Interviewer: What surface of the target does the binder cover?

Designer: The target is a bacterial PaaI family thioesterase, and the covered patch is a largely nonpolar helix face beside an exposed strand edge. The binder, a 90-residue miniprotein, lays its first helix along the target helix and pairs its first strand with that edge. Every structure and binding outcome here comes from computation, with nothing measured.

Interviewer: The target sequence is MCTVGGALHGGALMSLADAAGAACAYLNLPPGGSTSTIESKTNFFRAVRGGTVHATSRPLHVGRTLVVVQTDLHDDEHRLVAQTTQTQAVRPPS

The binder starts as DIFAFLERFAKIIKKRLREALEMALKLLRKMKRSPRNVTVTLTLEFDPDGRYKLSFYVKNGSAVIRFQFEMTANGDEDGEGAEIEVEVED

A model of the two together, with the target as the first chain:
């Protein structure tokens, strides 16, 4: 989970952000809709060396065919450690 | 092996979130709330020994639904058995 220097691996941060963002996109749809990720980009700003990471996802755009979600990741001192933006394709209910 | 760990970590998160999302949707529907600017917070607590906890909450307006589960990454604790505790505030 951690790098040689004891920092939380960036891959773990990306997994956390990906999950939070997908959940956020899904919950912003009318019942029965689903999404799939078209694009995701993560910027890393600061190492996380222990304790807690909070990934907070919010919709930037909710349309008929696309949802865009931003996820900000903070440590327990409220410092921004990473940011992910995702574009999700919307599949309407069958 | 770092790649095997990352793949397993991603699978566990997705599994627990799928369970929590199903419950969150049912609760929001029961509260008769349309989705509007729904936010999600996923919190990871971790230590160097590979133990971690996940918590997850959903906010839709004044409605807050909280889920908590505990996990370990020791290889013999594969995301099983963690109790999902649900708290609703409106």
């Amino acid at each position: 989970m951690c790098t040689v220097g004891g920092a939380l691996h960036g891959g773990a941060l990306m997994s956390l952000a990906d999950a939070a963002g997908a959940a956020c996109a899904y919950l912003n749809l009318p019942p029965g809709g689903s999404t799939s990720t078209i694009e995701s980009k993560t910027n890393f700003f600061r190492a996380v060396r222990g304790g807690t990471v909070h990934a907070t996802s919010r919709p930037l755009h909710v349309g008929r065919t696309l949802v865009v979600v931003q996820t900000d990741l903070h440590d327990d001192e409220h410092r921004l450690v990473a940011q992910t933006t995702q574009t999700q394709a919307v599949r309407p209910p069958s | 092996d770092i790649f095997a760990f990352l793949e397993r970590f991603a699978k566990i998160i997705k599994k627990r979130l799928r369970e929590a999302l199903e419950m969150a949707l049912k609760l929001l529907r029961k509260m008769k709330r349309s989705p509007r600017n729904v936010t999600v917070t996923l919190t990871l607590e971790f230590d160097p020994d590979g133990r971690y906890k996940l918590s997850f909450y959903v906010k839709n307006g004044s409605a807050v639904i909280r889920f908590q589960f505990e996990m370990t990454a020791n290889g013999d604790e594969d995301g099983e058995g963690a109790e999902i505790e649900v708290e609703v505030e409106d």

Each mutant is compared with the incumbent, the best design so far. What do the binder mutations V40L, F46I and G50A do?

Designer: They give a poorer predicted binder, so the start remains the incumbent. In the binder's first strand, L40 adds a contact with target A20. I46 keeps its backbone hydrogen bond but loses the phenylalanine's contacts, including target M1, L8 and V48. A50 makes no lasting contact. The cost can't be assigned to one mutation.

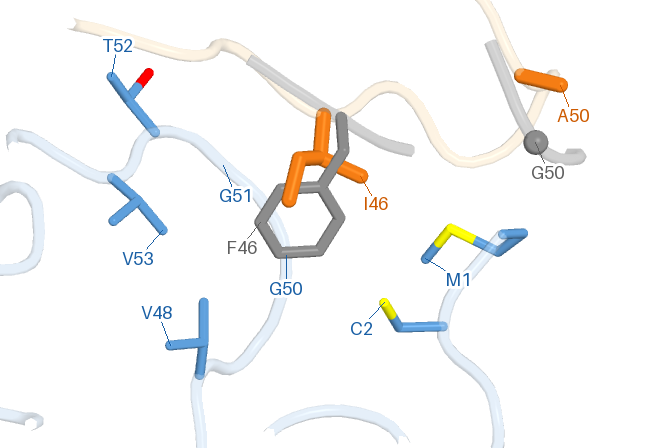
F46I and G50A near target M1, V48 and G51, with old side chains gray, new ones orange and target residues blue. Here and below, any dashes link polar atoms that lie close in one sampled model; the description keeps to bonds found in a majority of the models.

Interviewer: What about I2M, I13L and T41I?

Designer: This mutant is a better predicted binder, and all three mutations carry forward. On the binder helix, M2 reaches target M1 as well as H9, while L13 keeps target S15 and exchanges L16 for A19. On the strand, I41 replaces a hydrogen bond to target T56 with nonpolar contact. Improved packing is plausible, though no mutation is isolated.

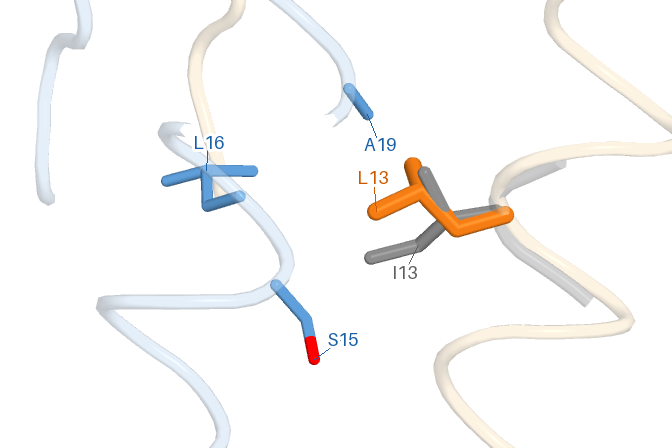
I13L beside target S15, L16 and A19.

Interviewer: And L21A, E22R and F46Q?

Designer: The result is a better predicted binder and becomes the incumbent. The smaller A21 gives up target A23 but keeps Y26 and L27. Its helix neighbor R22 meets target Y26, which the glutamate did not; arginine can lie well against an aromatic ring. Q46 surrenders the phenylalanine's packing and backbone hydrogen bond, so those seem dispensable in this combination.

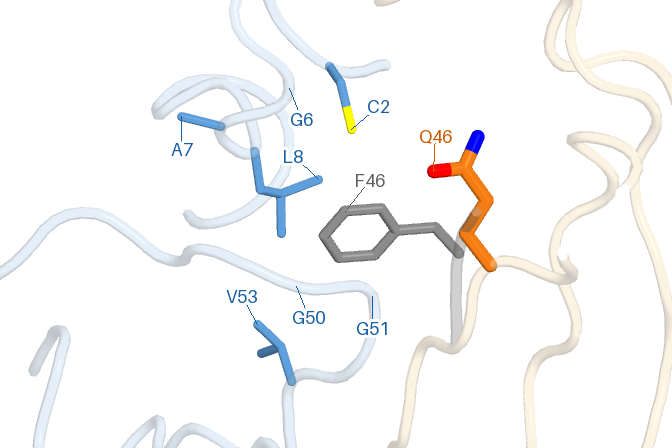
F46Q near target C2, L8 and G51.

Interviewer: How do L13W, N37H and V40L fare?

Designer: They make a far poorer predicted binder. W13 loses the leucine's hold on target S15, L16 and A19, and neighboring helix contacts go too, suggesting tryptophan is too bulky. H37, in the loop before the strand, keeps the hydrogen bond to target N28. L40 gains target A23 and L27 but loses its packing against S57.

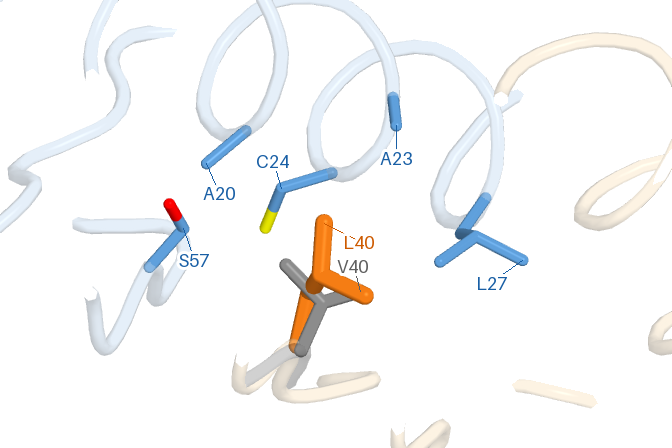
V40L among target A20, A23, C24, L27 and S57.

Interviewer: What happens with L13I, L25K and L42V?

Designer: Predicted binding is about unchanged, and the incumbent stays. I13 drops its target contacts, while K25, further along the helix, adds hydrogen bonds to the target backbone at Y26, L29 and P30. These effects may offset each other. On the strand, V42 preserves the leucine's contacts with target L16 and A20.

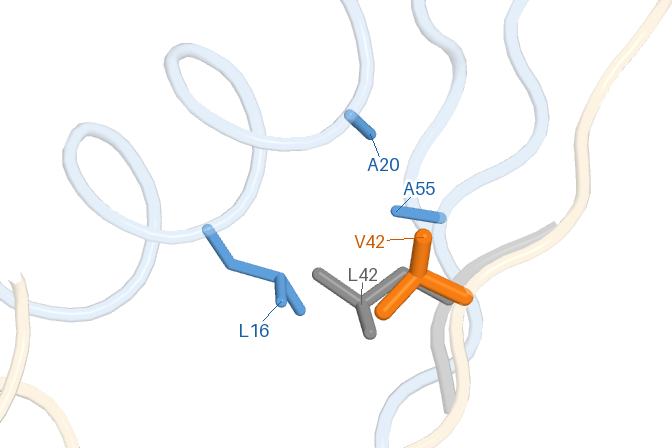
L42V beside target L16, A20 and A55.

Interviewer: Suppose L42V comes with Y52E and V58M.

Designer: Then it is a poorer predicted binder. V42 again keeps its contacts. On the second strand, E52 adds a hydrogen bond to the backbone of target M1, while M58 only grazes target L27, which valine sat against. Since L42V was tolerated before, suspicion falls on the other two.

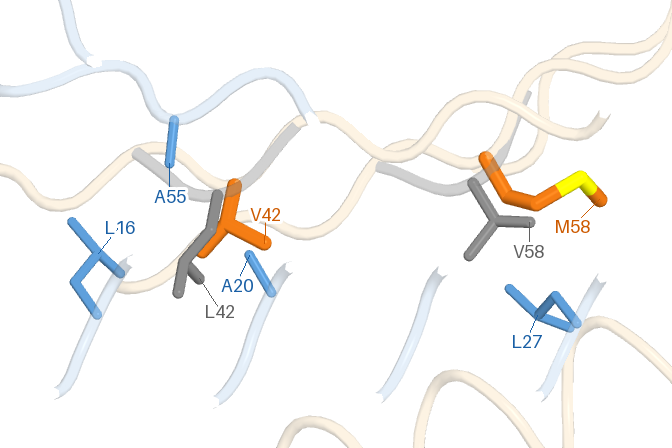
L42V and V58M with target L16, A20, L27 and A55.

Interviewer: What of A21L, T39E and E45Q?

Designer: A poorer predicted binder results. L21 regains target A23, but binder R22 loses target Y26. At either end of the strand, E39 touches target R58 without forming a salt bridge, and Q45 loosens from target T52. Alanine may suit position 21 better, though the other mutations cloud that inference.

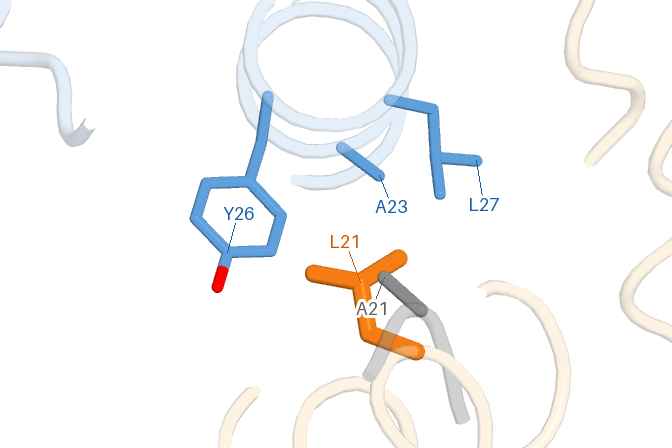
A21L facing target A23, Y26 and L27.

Interviewer: And F5Y, A21S and L44A?

Designer: This is a comparable predicted binder and isn't kept. Y5, early in the helix, loses target M1. S21, still small, retains target Y26 and L27. A44 lets go of target M1 but keeps L16 and the backbone bond to V53, so the strand seems not to need a large side chain there.

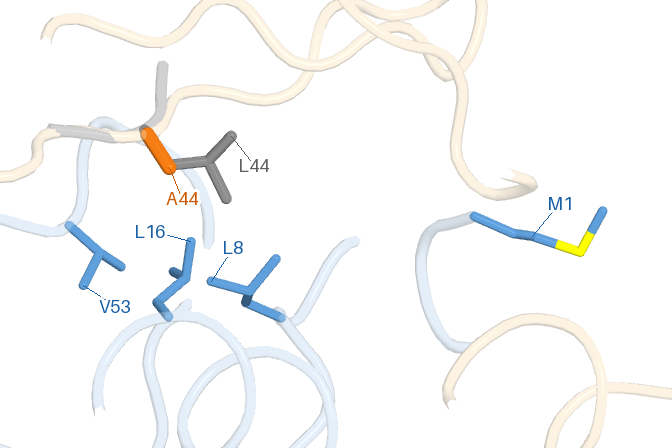
L44A near target M1, L8, L16 and V53.

Interviewer: Where do M2L, T39Q and E45M lead?

Designer: To neither a better nor a poorer predicted binder. L2 meets target H9 as methionine did, Q39 stays against target R58, and M45 merely brushes target G51 and T52. These peripheral positions appear to have some latitude.

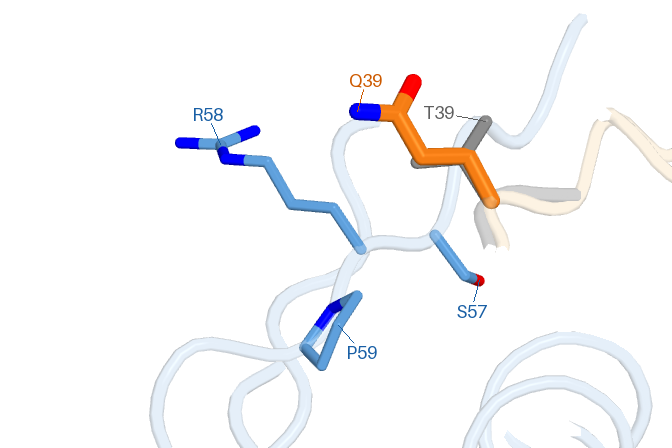
T39Q beside target S57, R58 and P59.

Interviewer: Take F9M, P35T and V58N.

Designer: That mutant is a much poorer predicted binder. The binder helix's F9 spans target M1, A12, S15 and L16, and flexible methionine holds none of them. The loop's T35, like the proline, hardly meets the target. N58 still touches target L27, but places a polar amide against a greasy side chain. Losing the ring is a likely contributor.

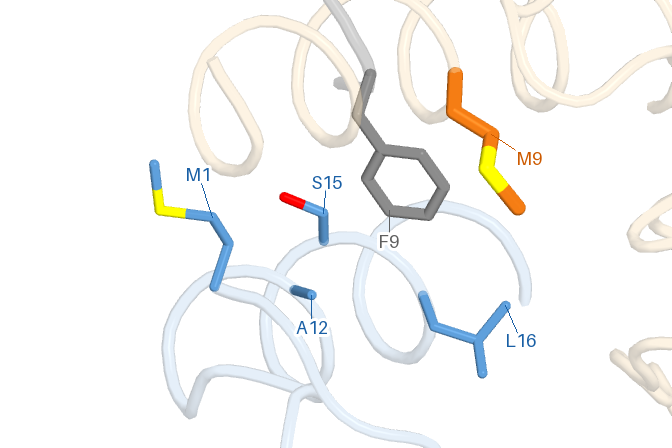
F9M with target M1, A12, S15 and L16.

Interviewer: What do L6V, V38I and E80P do?

Designer: They leave predicted binding about level. The shorter V6 keeps target G11 but loses H9 and A12. In the loop, I38 packs less against target N28 yet retains the hydrogen bond to it and the contact with L27. Position 80 stays off the interface. Modest nonpolar swaps seem acceptable at 6 and 38.

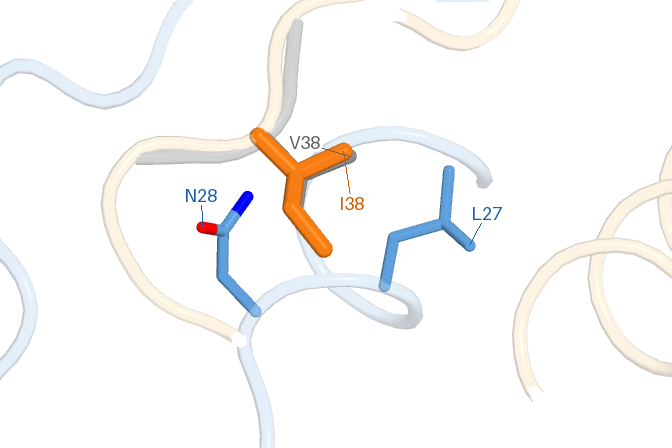
V38I beside target L27 and N28.

Interviewer: How about F5Y, F9Y and L25A?

Designer: Together they make a poorer predicted binder. Both tyrosines lose the phenylalanines' target contacts, and A25 only skims target Y26. F5Y was tolerated earlier, which points toward the other two. The added hydroxyl at 9 may fit badly on this mostly nonpolar patch.

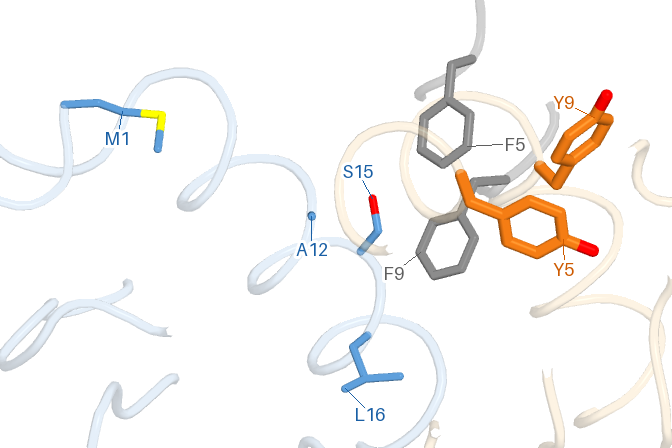
F9Y and F5Y near target M1, A12, S15 and L16.

Interviewer: And F5M, A24V and V40Q?

Designer: The outcome is a far poorer predicted binder. M5 loses target M1, while the helix's V24 gains firmer contact with target L27. Q40 hydrogen-bonds to the backbone of target A20 and C24, but binder V38 loses its bond to target N28. A long polar side chain probably suits this tight site badly, even with bonding partners.

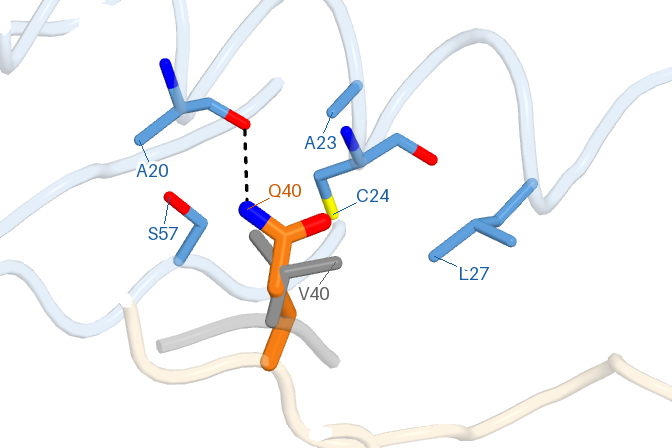
V40Q among target A20, A23, C24 and S57.

Interviewer: What comes of L17F, P35R and V38K?

Designer: A much poorer predicted binder. The helix's F17 meets target A19 as leucine did, and R35 finds no stable contact. K38 adds a hydrogen bond to the backbone of target L27 but stops packing against N28. Binder F5 and F9 also lose target M1. Bulk or charge may disturb the fit, but the contacts don't settle the cause.

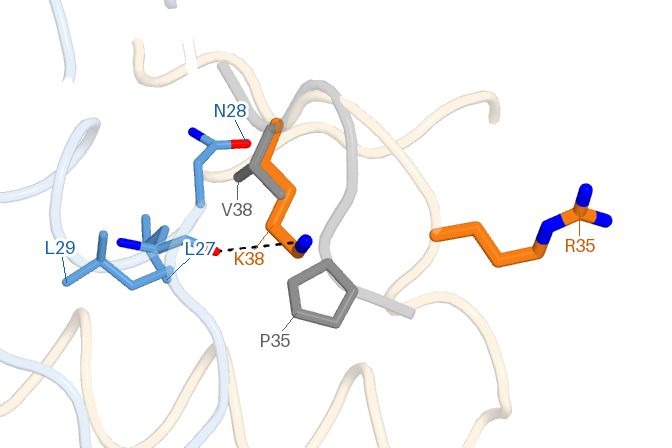
V38K and P35R near target L27, N28 and L29.

Interviewer: Consider V40L with E45V and Q46E.

Designer: It is a poorer predicted binder. L40 keeps target A20 and its backbone pairing but loses packing against C24 and S57. V45 still meets target T52, and E46 restores the backbone bond to target G51. V40L has now appeared in three losing mutants, suggesting leucine fits less well than valine, though it never appears alone.

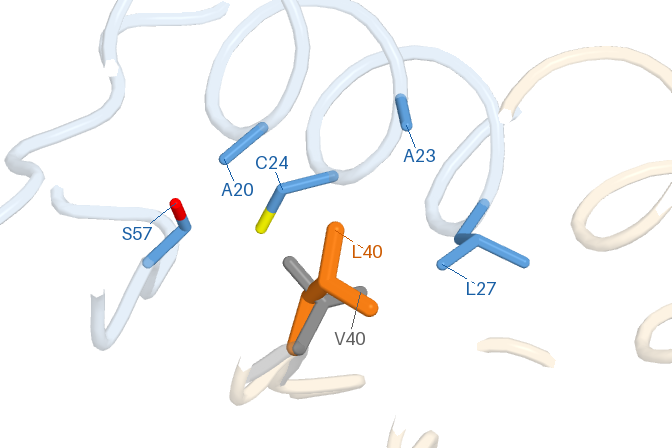
V40L with target A20, C24 and S57.

Interviewer: What about L6Y, N37I and T43H?

Designer: These yield a far poorer predicted binder. Y6 retains only target G11, and binder F5 and F9 shed contacts. Valine at 6 also kept only G11 at no apparent cost, so the ring's bulk may be the trouble. I37 loses the hydrogen bond to target N28, and H43 trades its bond to target H54 for packing.

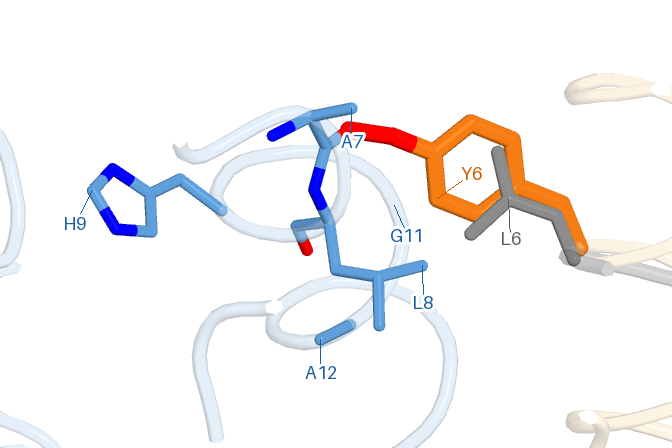
L6Y beside target H9, G11 and A12.

Interviewer: And A10H, V40F and V58F?

Designer: The mutant is a much poorer predicted binder. H10 on the helix gains a hydrogen bond to target D18, and F58 still meets target L27. F40, however, shifts from target A20 and S57 toward A23 and L27, and loses its backbone bond to S57. The ring may pry the paired strands apart.

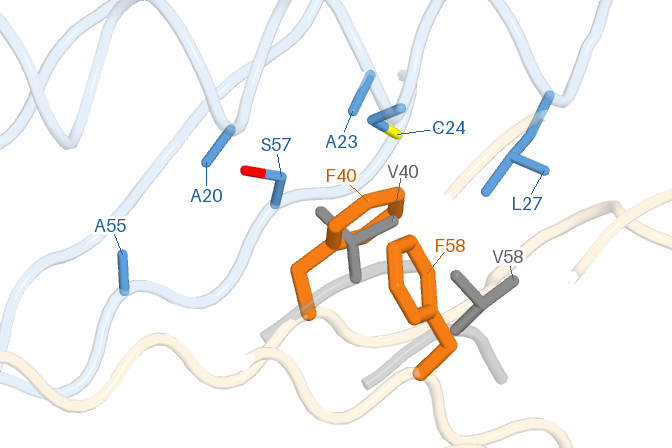
V40F and V58F near target A23, C24, L27 and S57.

Interviewer: How do L17I, T43G and L44F turn out?

Designer: They give a similar predicted binder, so the incumbent stands. I17 keeps target A19. G43 loses the hydrogen bond to target H54, while F44 exchanges target M1 for L8 and V53, keeping L16 and the backbone pairing. Position 44 appears to accept large side chains as well as small.

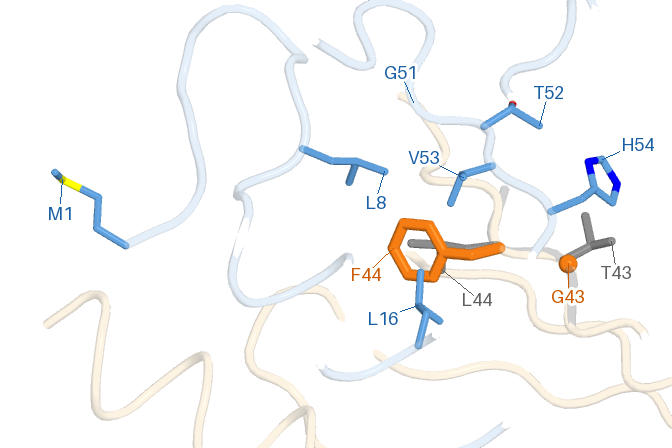
L44F and T43G near target L8, L16, V53 and H54.

Interviewer: What is the effect of T39Q, I41V and L42N?

Designer: It is a far poorer predicted binder. Q39 and V41 keep target R58 and T56. N42 holds its backbone bond to target A55 but loses A20, as does binder V40. With T39Q tolerated earlier and I41V conservative, the likeliest cause is a polar amide beside target L16.

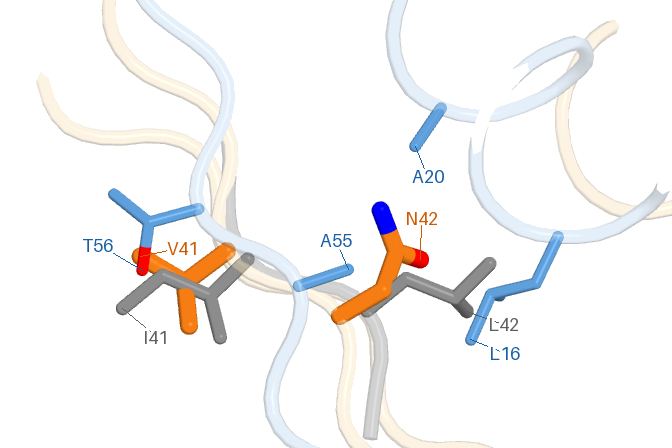
L42N and I41V with target L16, A20, A55 and T56.

Interviewer: Which design is best overall?

Designer: The one carrying I2M, I13L, T41I, L21A, E22R and F46Q. It is a better predicted binder than the start, with a confidently modelled interface.

Its sequence is DMFAFLERFAKILKKRLREAARMALKLLRKMKRSPRNVTVILTLEQDPDGRYKLSFYVKNGSAVIRFQFEMTANGDEDGEGAEIEVEVED

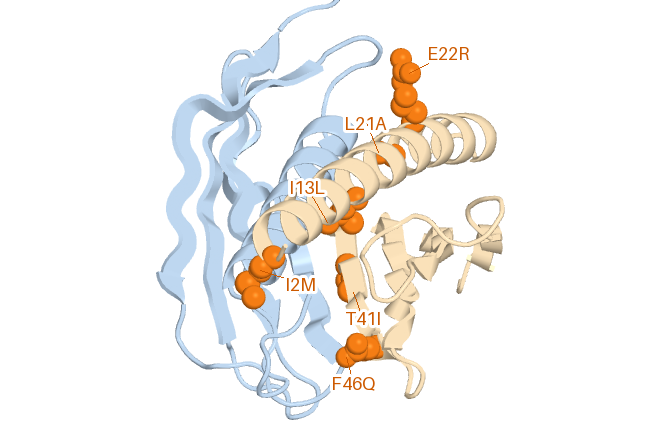
The final complex, with the target pale blue, the binder pale orange and side chains changed from the start as orange spheres.

Interviewer: So what does this target want from a binder?

Designer: The predictions favor a strand whose positions 40, 42 and 44 pair with the backbone of target S57, A55 and V53, with valine at 40 and leucine or valine at 42. On the binder helix they favor phenylalanine at 9 and medium aliphatic residues at 6, 13 and 17, covering the target from G11 to A19. Near target Y26 and L27, they favor a small residue at 21, arginine at 22, valine at 58 and valine or isoleucine at 38, with the loop bonded to target N28.

Binder positions 2, 5 and 44 look more forgiving. The predictions disfavor bulky rings at 6, 13 and 40 and polar side chains at 40 and 42, and extra hydrogen bonds don't reliably compensate. Because mutations come in groups, each preference remains an inference.